Near the far end of the target chain, in a loop, sits a valine that offers a partner both its backbone and its small greasy side chain. Much of the binding site is arranged around it: aromatic and aliphatic residues on neighbouring strands, a proline-rich loop ending in a methionine, and a scattering of acidic side chains. The target is a DUF3299 domain-containing protein from Caulobacter, possibly only one domain of it. The binder is a nanobody, which meets the target through its CDR loops. Structures and binding effects alike are computational predictions here; none has been measured.

The target sequence: MILRRRLLTGAVALAALAPLSRARAHPGGDEQDISRDPMWAVLAATTLSQSPPDYAYQAQYPTEVRRLDGREIEISGFITPLSMERHARQFLLTRYAIDCCPENQPNELVEVLAEQPVLQQKSEQVRLRGRFQVQDNGQVGLLFRLAGAALV

The starting nanobody: QVQLQESGGGLVQAGGSLKLSCTASGLYLKFYAVGWFRQIARKKREFVASISINGGSTNYLDSVKGRFIISRDDAKNTLYLQMNSLKPEDTAVYYCAAAYSLIALTKEELYEYWGQGTQVTVSS

Predicted structure:
């Protein structure tokens, strides 16, 4: 595929980069804005509905997901910062990079509570280890938490 | 140090309009559900309007529905409340608030960050 060799320089910017950039086939670069960690397919099997009056998510957690509740897991994904702090203990780990389309759905986000502040970089995936928790709090609309999390 | 700061309040005659703004610092508002509450003199704060991440859903207090419009401009880290057809009953201190949520929340206790409030006074 011709574009794969110089992707989308397109755009110029995309387009014009060309010579310039983007594009995208490059040594050591990240060519995708999606985590390929198989854990995301497991979590994303959670189905969701919203109900009045609060329009809180009502989740149906598959047995496989419920079996992970309380267990230590590892998962790779992208950091989505919640604050402007350079290092933070609370942030989101997401299946898709920040500002990516498609957007992350509720079952493609994990709230991270890290043991130590983590650098809030957005360019590369990180791998985290922590205690996985199913959040059955429909009022907040967050489904998953990784507690006591640390970089692996 | 997260701060939410309201502006745009003031005195207006009944039937008039005001646009409130709430600018966040220290956090990225785009990742938060946000809302407006108001406190009528010496009463508990009451919910007015809320909007989810990306604007996908909104909630309104019944008495303001059709008159008030909540919106967000995430590029400016700012929440708005357009208030039309104002009535003396809308006189209150208006607060903005933000919460970690994918949905528009209506309950005060679910909001983590609060502004200091801006006075809106609607004269007869």

Both chains are numbered sequentially from their first residue, so the nanobody numbers do not follow an antibody scheme. The valine is the target's Val140. In the starting model the binder's CDR3 lies against it: the backbone of Leu102 hydrogen-bonds to the backbone of Val140, while the Leu102 side chain packs on Tyr57, Pro106, Leu109 and Gly141 of the target. Elsewhere CDR1 covers the loop from Pro81 to Met84, and the binder's Lys107 forms a salt bridge with the target's Asp54. This design is the first reference, and each round below is compared with the reference of the moment.

The first round combines N59Y in CDR2 with T106V and L110A in CDR3. Asn59 lies only loosely against the target's Pro53, Thr106 has no steady contact, and Leu110 packs on the target's Gln139. Here the trio is predicted to lower binding, and the reference stays. The model gives no reliable placement for the variant, so its contacts cannot be read and the loss cannot be assigned to any one mutation.

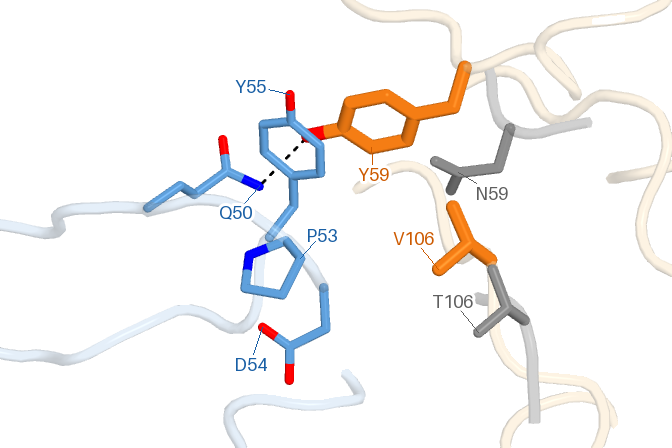
Close-up of N59Y and T106V near the target's Pro53, Asp54 and Tyr55, with old side chains in gray, new ones in orange and target residues in blue. Each close-up shows one of several predicted models, with close polar atoms joined by dashes; some don't hold up in repeat predictions, and the text doesn't count them.

The second round makes a single mutation in CDR3, S101A. The side chain of Ser101 hydrogen-bonds to the backbone of the target's Val140 and also packs on that residue. Looking at S101A, the predicted call is that it reduces binding, so the reference is kept. No dependable pose emerges, but alanine cannot make the serine's side-chain hydrogen bond, which is a likely part of the cost.

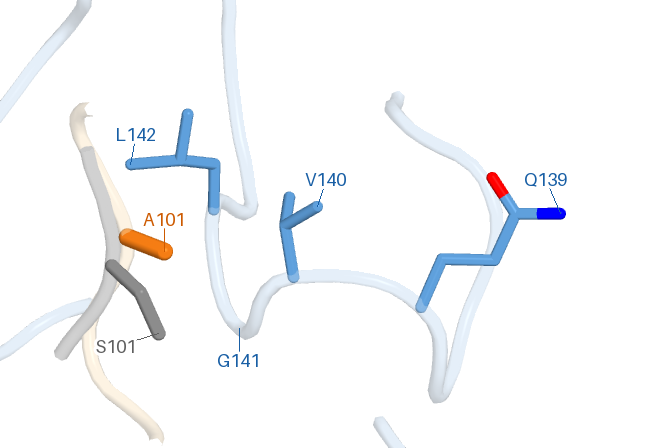
Close-up of S101A beside the target's Val140, Gly141 and Leu142.

The third round brings K30R and V34A in CDR1 together with Y100R in CDR3. Lys30 only grazes the target's Asp99, and Val34 has no steady contact. Tyr100 packs on the target's Leu82 and Gln90 and hydrogen-bonds to Gln90. The triple variant is predicted to bind more strongly and becomes the reference. Arg100 keeps a hydrogen bond to Gln90 and adds a salt bridge with the target's Glu111, while positions 30 and 34 gain nothing steady. The new charge pairing may well contribute, though the three mutations are not separated.

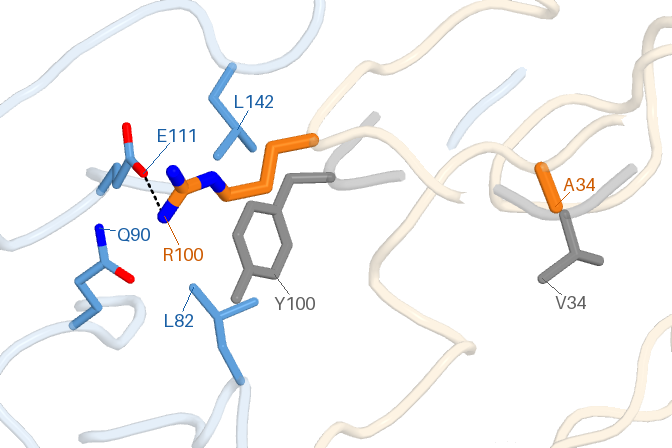
Close-up of Y100R and V34A, with the target's Leu82, Gln90 and Glu111.

In the fourth round the mutation is T106S in CDR3, at a threonine with no steady contact to the target. Introduced into this binder, T106S is predicted to be an improvement for binding, and it is carried forward. Ser106 has no steady contact either, and the packing of the binder's Leu110 on the target's Gln139 disappears from the model. The contacts therefore do not explain the gain.

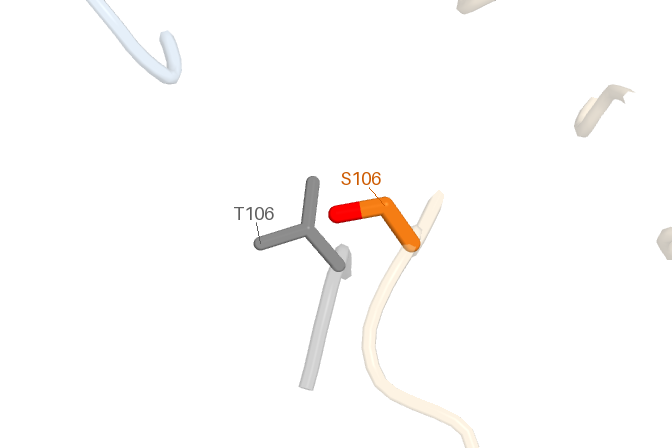
Close-up of T106S, with no target residue near enough to be drawn.

The fifth round joins Y32H in CDR1 with S101A and I103P in CDR3. In the current reference Tyr32 packs on the target's Leu82. Ser101 packs on Val140, its earlier hydrogen bond no longer present. Ile103 packs on the target's Ala56, Tyr57 and Val140. With these three mutations, the computed hold of the binder on the target tightens, and the variant becomes the reference. His32 and Ala101 keep the packing of their predecessors, and Pro103 keeps Tyr57 and Val140. The binder's Asn54 gains a hydrogen bond to the target's Glu103, while Phe31 no longer packs on Leu82. The new hydrogen bond may help, but no single mutation can be credited.

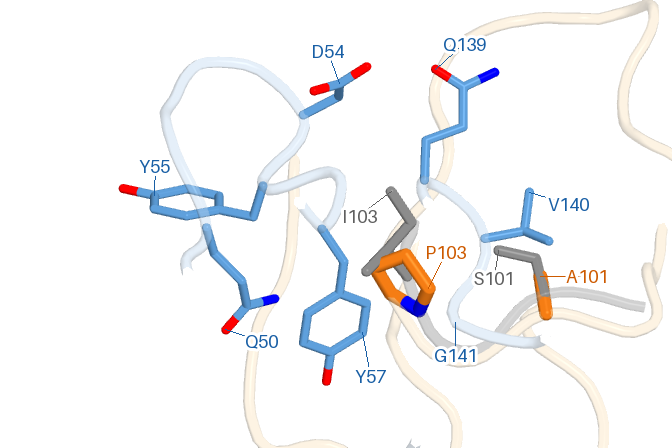
Close-up of I103P and S101A, with the target's Tyr57, Gln139, Val140 and Gly141.

Round six tests Y28K in CDR1. Tyr28 packs on the target's Pro81, Ser83 and Met84, and its backbone hydrogen-bonds to the backbone of Leu82. When Y28K is introduced, the modelled complex with the target is much weaker, and the reference stands. The model finds no reliable pose. Lysine lacks the aromatic ring that tyrosine lays against this largely nonpolar loop, which probably accounts for some of the loss.

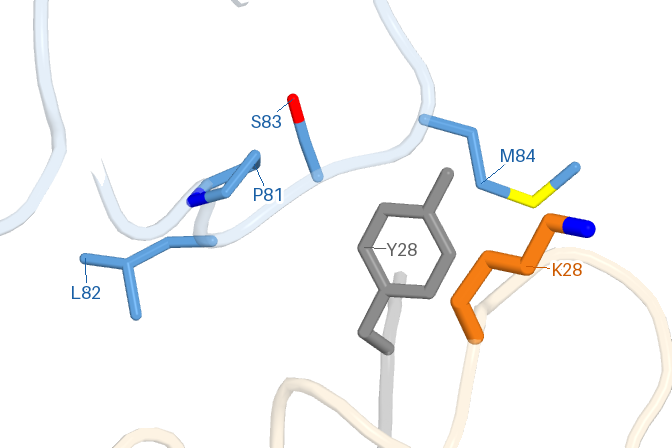
Close-up of Y28K at the target's loop residues Pro81, Leu82, Ser83 and Met84.

Round seven returns serine to position 101 in CDR3, as A101S. Ala101 packs on the target's Val140. Here A101S is predicted to lower binding by a wide margin, and the alanine is retained. Ser101 still packs on Val140 but does not recover the hydrogen bond seen in the starting design. A polar group left without a partner beside valine is a plausible cost, although the contacts alone do not account for so large a drop.

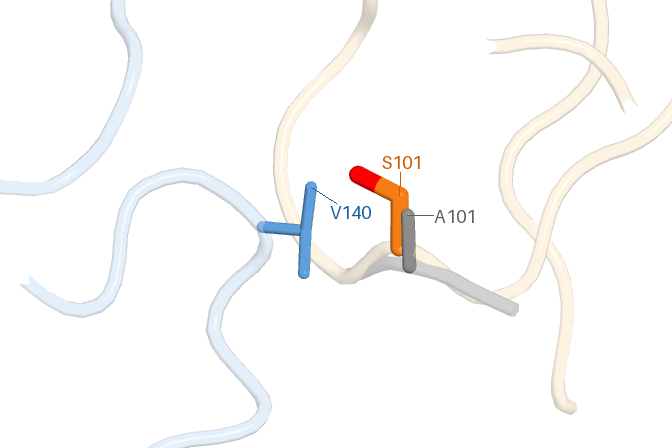
Close-up of A101S against the target's Val140.

The eighth round places an aromatic residue in CDR2 with N54F. Asn54 hydrogen-bonds to the target's Glu103. For N54F the predicted call is that it reduces binding, and the reference is unchanged. Phe54 packs on Glu103 instead, Phe31 gains packing on the target's Pro81, and Leu110 again packs on Gln139. The extra packing evidently does not compensate in the prediction; the likely reason is that phenylalanine's side chain cannot hydrogen-bond to the glutamate.

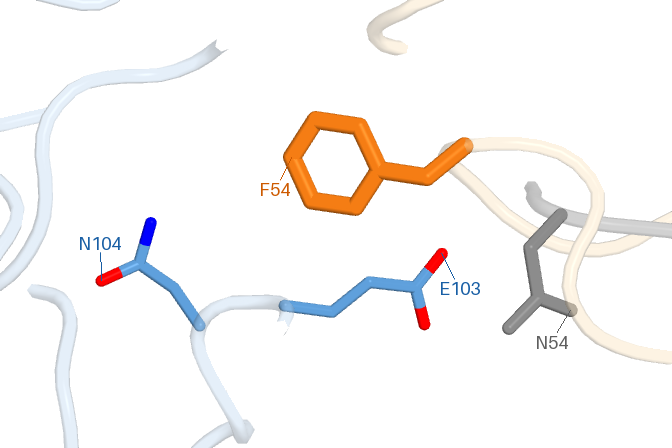
Close-up of N54F with the target's Glu103 and Asn104.

Round nine groups L27D and Y28Q in CDR1 with N59H in CDR2. Leu27 skims the target's Leu82, Ser83 and Met84. Tyr28 packs on Pro81, Ser83 and Met84, with its backbone bonded to that of Leu82. Asn59 lies loosely near Pro53, Asp54 and Tyr55. The triple variant is predicted to bind far less strongly, and it is set aside. The whole pose shifts. Gln28 retains packing only on Met84, the backbone hydrogen bond from the binder's Gly26 to Met84 is lost, and Phe31 moves from Thr80 and Ile98 onto Leu82, Ser83 and Met84. His59 does pack on Tyr55. Replacing nonpolar and aromatic side chains with polar ones probably loosens CDR1 in the model, but the mutations cannot be told apart.

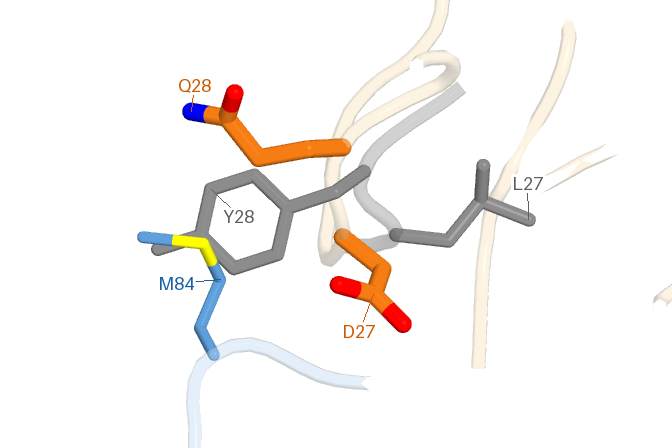
Close-up of Y28Q and L27D near the target's Met84, with the old binder laid onto the new pose.

In round ten, R100G removes a whole side chain from CDR3. Arg100 packs on the target's Leu82 and Gln90, hydrogen-bonds to Gln90 and forms a salt bridge with Glu111. Introduced into this binder, R100G is predicted to be a severe setback for binding, so the arginine remains. No trustworthy pose is found. Glycine has no side chain with which to replace any of those interactions, which is the probable reason.

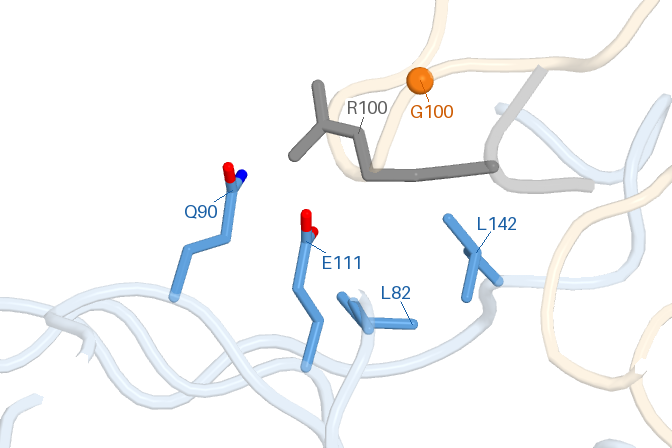
Close-up of R100G with the target's Leu82, Gln90 and Glu111.

Round eleven revisits position 101 with A101F, where the small Ala101 packs on the target's Val140. With A101F, the computed hold of the binder on the target loosens greatly, and alanine is kept. The variant has no dependable placement; a ring is probably too bulky for the space that alanine occupies.

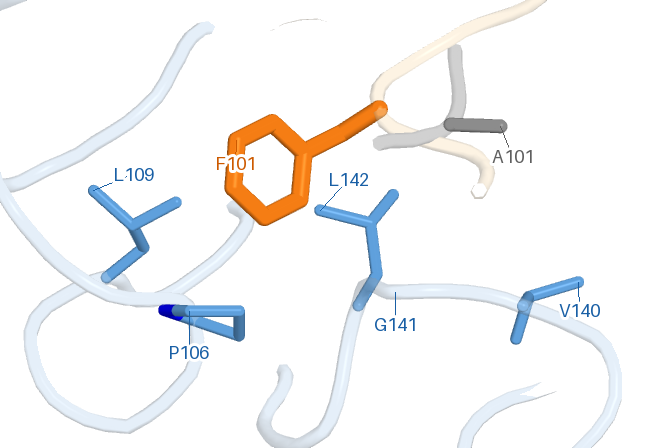
Close-up of A101F with the target's Pro106, Leu109, Val140 and Leu142.

Round twelve combines F31Y in CDR1 with A104P and S106T in CDR3. Phe31 packs on the target's Thr80 and Ile98, while Ala104 and Ser106 only brush Asp54. When the three are introduced, the modelled complex with the target is weaker, and the reference holds. Tyr31 keeps the same packing, Pro104 packs on the target's Tyr55, Thr106 packs on Asp54, and Leu110 regains Gln139. On paper this is a richer interface, so the contacts do not explain the loss.

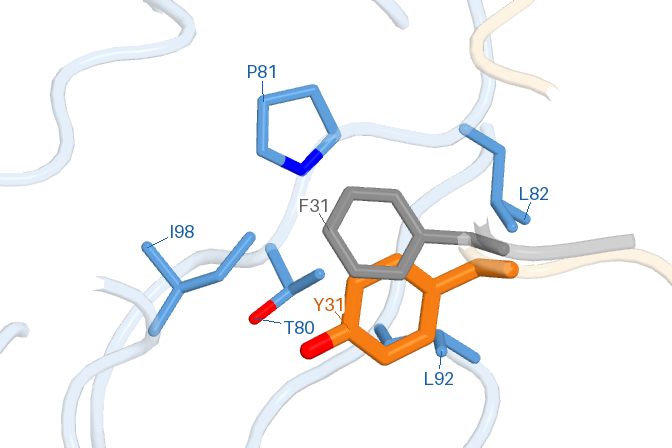
Close-up of F31Y with the target's Thr80, Pro81, Leu82 and Ile98.

Round thirteen makes one mutation in CDR3, L105T, at a leucine that packs on the target's Val140. Here L105T is predicted to raise binding, and it enters the reference. Thr105 gives up that packing and hydrogen-bonds to the target's Gln139. Elsewhere, Tyr28 adds packing on Leu82, Ser57 packs on the target's Tyr55, and Asn59 hydrogen-bonds to Asp54. A polar side chain probably suits the neighbourhood of a glutamine better than leucine does.

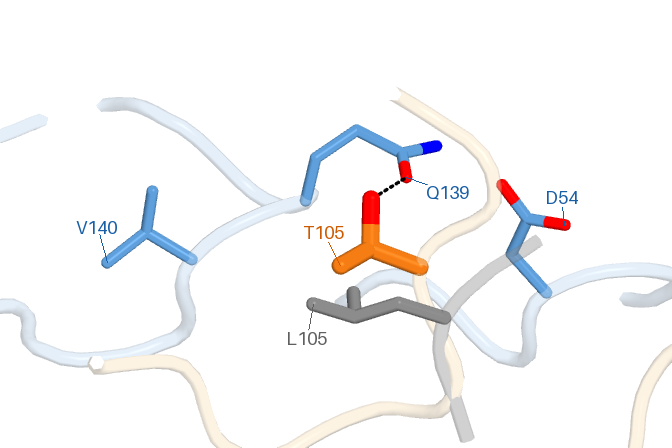
Close-up of L105T with the target's Asp54, Gln139 and Val140.

Round fourteen takes Y28L in CDR1, N59W in CDR2 and P103S in CDR3 together. Tyr28 packs along the target's loop from Pro81 to Met84 and keeps its backbone bond to Leu82. Asn59 packs on Pro53 and hydrogen-bonds to Asp54. Pro103 packs on Ala56, Tyr57, Gln139 and Val140. For this trio the predicted call is that it sharply reduces binding, and the reference remains. With no reliable pose, the cause stays open; three contacting residues change at once, including the aromatic ring at position 28.

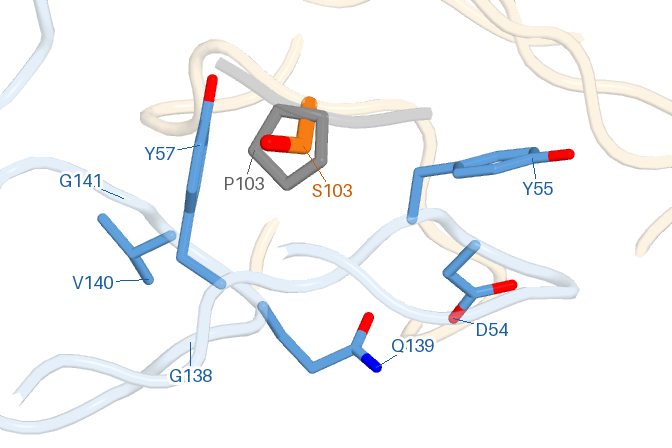
Close-up of P103S with the target's Tyr57, Gln139 and Val140, the variant laid onto the earlier design's pose.

Round fifteen puts a long charged side chain into CDR2 with G56R, at a glycine that has no steady contact. The G56R variant is predicted to bind far less strongly, and glycine stays. Arg56 does form a salt bridge with the target's Glu103. In exchange, the packing of Tyr28 on Leu82 and of Ser57 on Tyr55 is lost, as is the hydrogen bond from Asn59 to Asp54. The likely reading is that the bulky arginine disturbs its surroundings by more than its new charge pair repays.

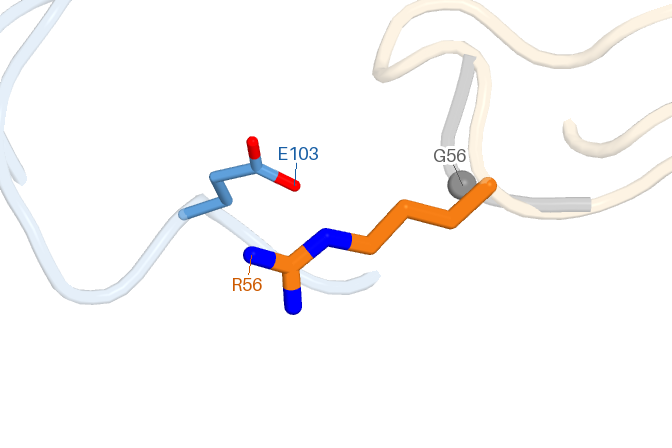
Close-up of G56R with the target's Glu103, the old binder laid onto the new pose.

Round sixteen tests R30F in CDR1, where Arg30 now forms a salt bridge with the target's Asp99. Introduced into this binder, R30F is predicted to be a major setback for binding, and the arginine stays. Phe30 finds no steady contact, and two others vanish: Ser57 on Tyr55 and Leu102 on Tyr57. An uncharged ring cannot form a salt bridge with the aspartate, which probably explains part of the drop.

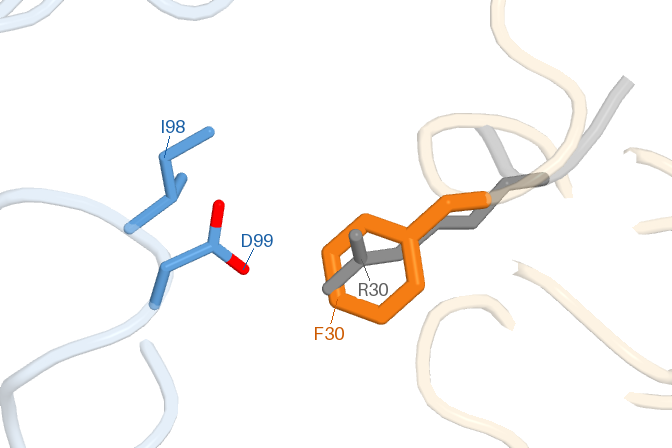
Close-up of R30F with the target's Ile98 and Asp99.

Round seventeen introduces three aromatic residues: G26Y in CDR1, and S106F and L110F in CDR3. The backbone of Gly26 hydrogen-bonds to the backbone of the target's Met84, Ser106 hydrogen-bonds to Asp54, and Leu110 packs on Gln139 and Val140. With the three together, the computed hold of the binder on the target loosens greatly, and the reference is kept. No pose can be trusted. Added bulk at three contact points is a plausible cause, though none can be singled out.

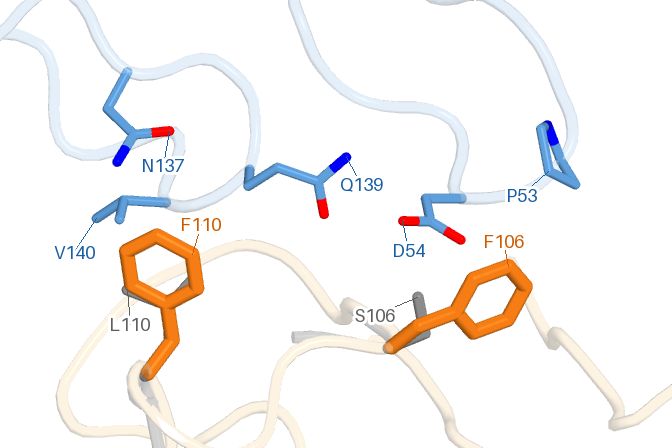
Close-up of L110F and S106F with the target's Asp54, Gln139 and Val140, the variant laid onto the earlier design's pose.

Round eighteen pairs G26Y in CDR1 with A101V and K107S in CDR3. Gly26 makes its backbone bond to Met84, Ala101 packs on Val140, and Lys107 now packs on Gln139. When these are introduced, the modelled complex with the target is much weaker, and the reference does not change. Again no reliable pose appears, and the shares of the three mutations remain unknown; larger side chains at positions 26 and 101 may be part of the problem.

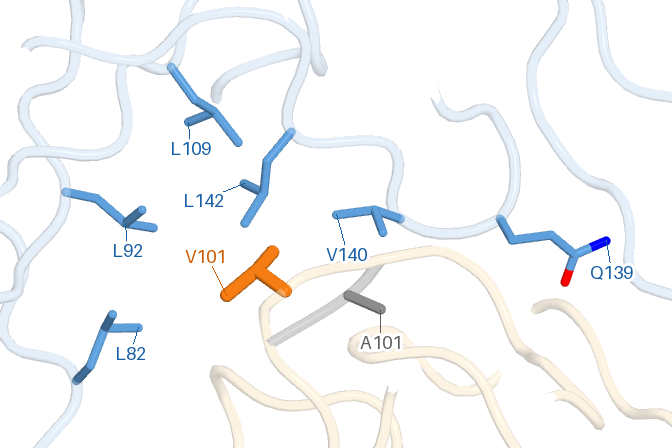
Close-up of A101V with the target's Leu109, Val140 and Leu142, the variant laid onto the earlier design's pose.

The best design overall is thus the reference set in round thirteen. It differs from the starting nanobody by K30R, Y32H, V34A, Y100R, S101A, I103P, L105T and T106S, and its binding is predicted to be far stronger.

The final nanobody: QVQLQESGGGLVQAGGSLKLSCTASGLYLRFHAAGWFRQIARKKREFVASISINGGSTNYLDSVKGRFIISRDDAKNTLYLQMNSLKPEDTAVYYCAAARALPATSKEELYEYWGQGTQVTVSS

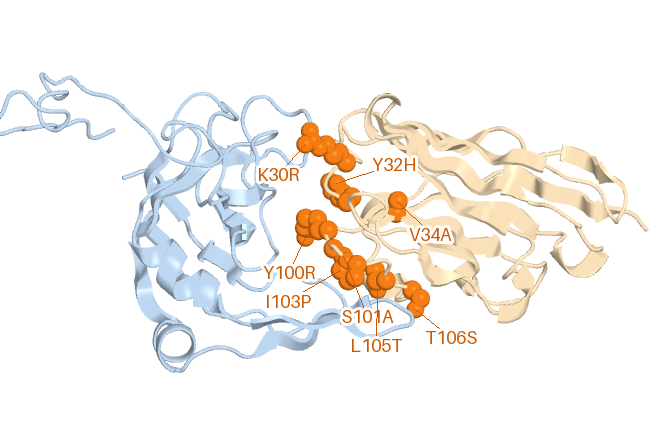
The whole final complex, target in pale blue and binder in pale orange, with the side chains that differ from the start shown as orange spheres.

What this target wants from a binder, as far as the predictions go, begins with CDR1 against the loop from Pro81 to Met84. They favor an aromatic residue at position 28: lysine alone carries a large predicted cost, and glutamine and leucine fail in combinations. Gly26 is best left alone, with the caution that G26Y was only tried alongside other mutations. At position 30, arginine facing the target's Asp99 is favored over phenylalanine.

In CDR3, the predictions favor arginine at position 100, within reach of Gln90 and Glu111; removing its side chain is predicted to be very costly. Position 101, against Val140, calls for a small residue, and which one depends on context. Serine is preferred in the starting design, where it hydrogen-bonds to the Val140 backbone, and alanine in the later one, where that bond is absent. Phenylalanine appears too large there, and valine fails in company. Threonine at 105, near Gln139, is favored over leucine. Serine at 106 is favored over threonine, for reasons the contacts do not show. Proline at 103 belongs to a successful combination, but its own share is unproven.

In CDR2, the predictions favor keeping Asn54, which can hydrogen-bond to Glu103, and leaving Gly56 small. The replacements tried at Asn59 all sit in losing combinations, so that position is merely suspected to matter. The broader caution is that a new contact is not a gain in itself: N54F, G56R and the trio of round twelve all add contacts, yet each is predicted to weaken binding.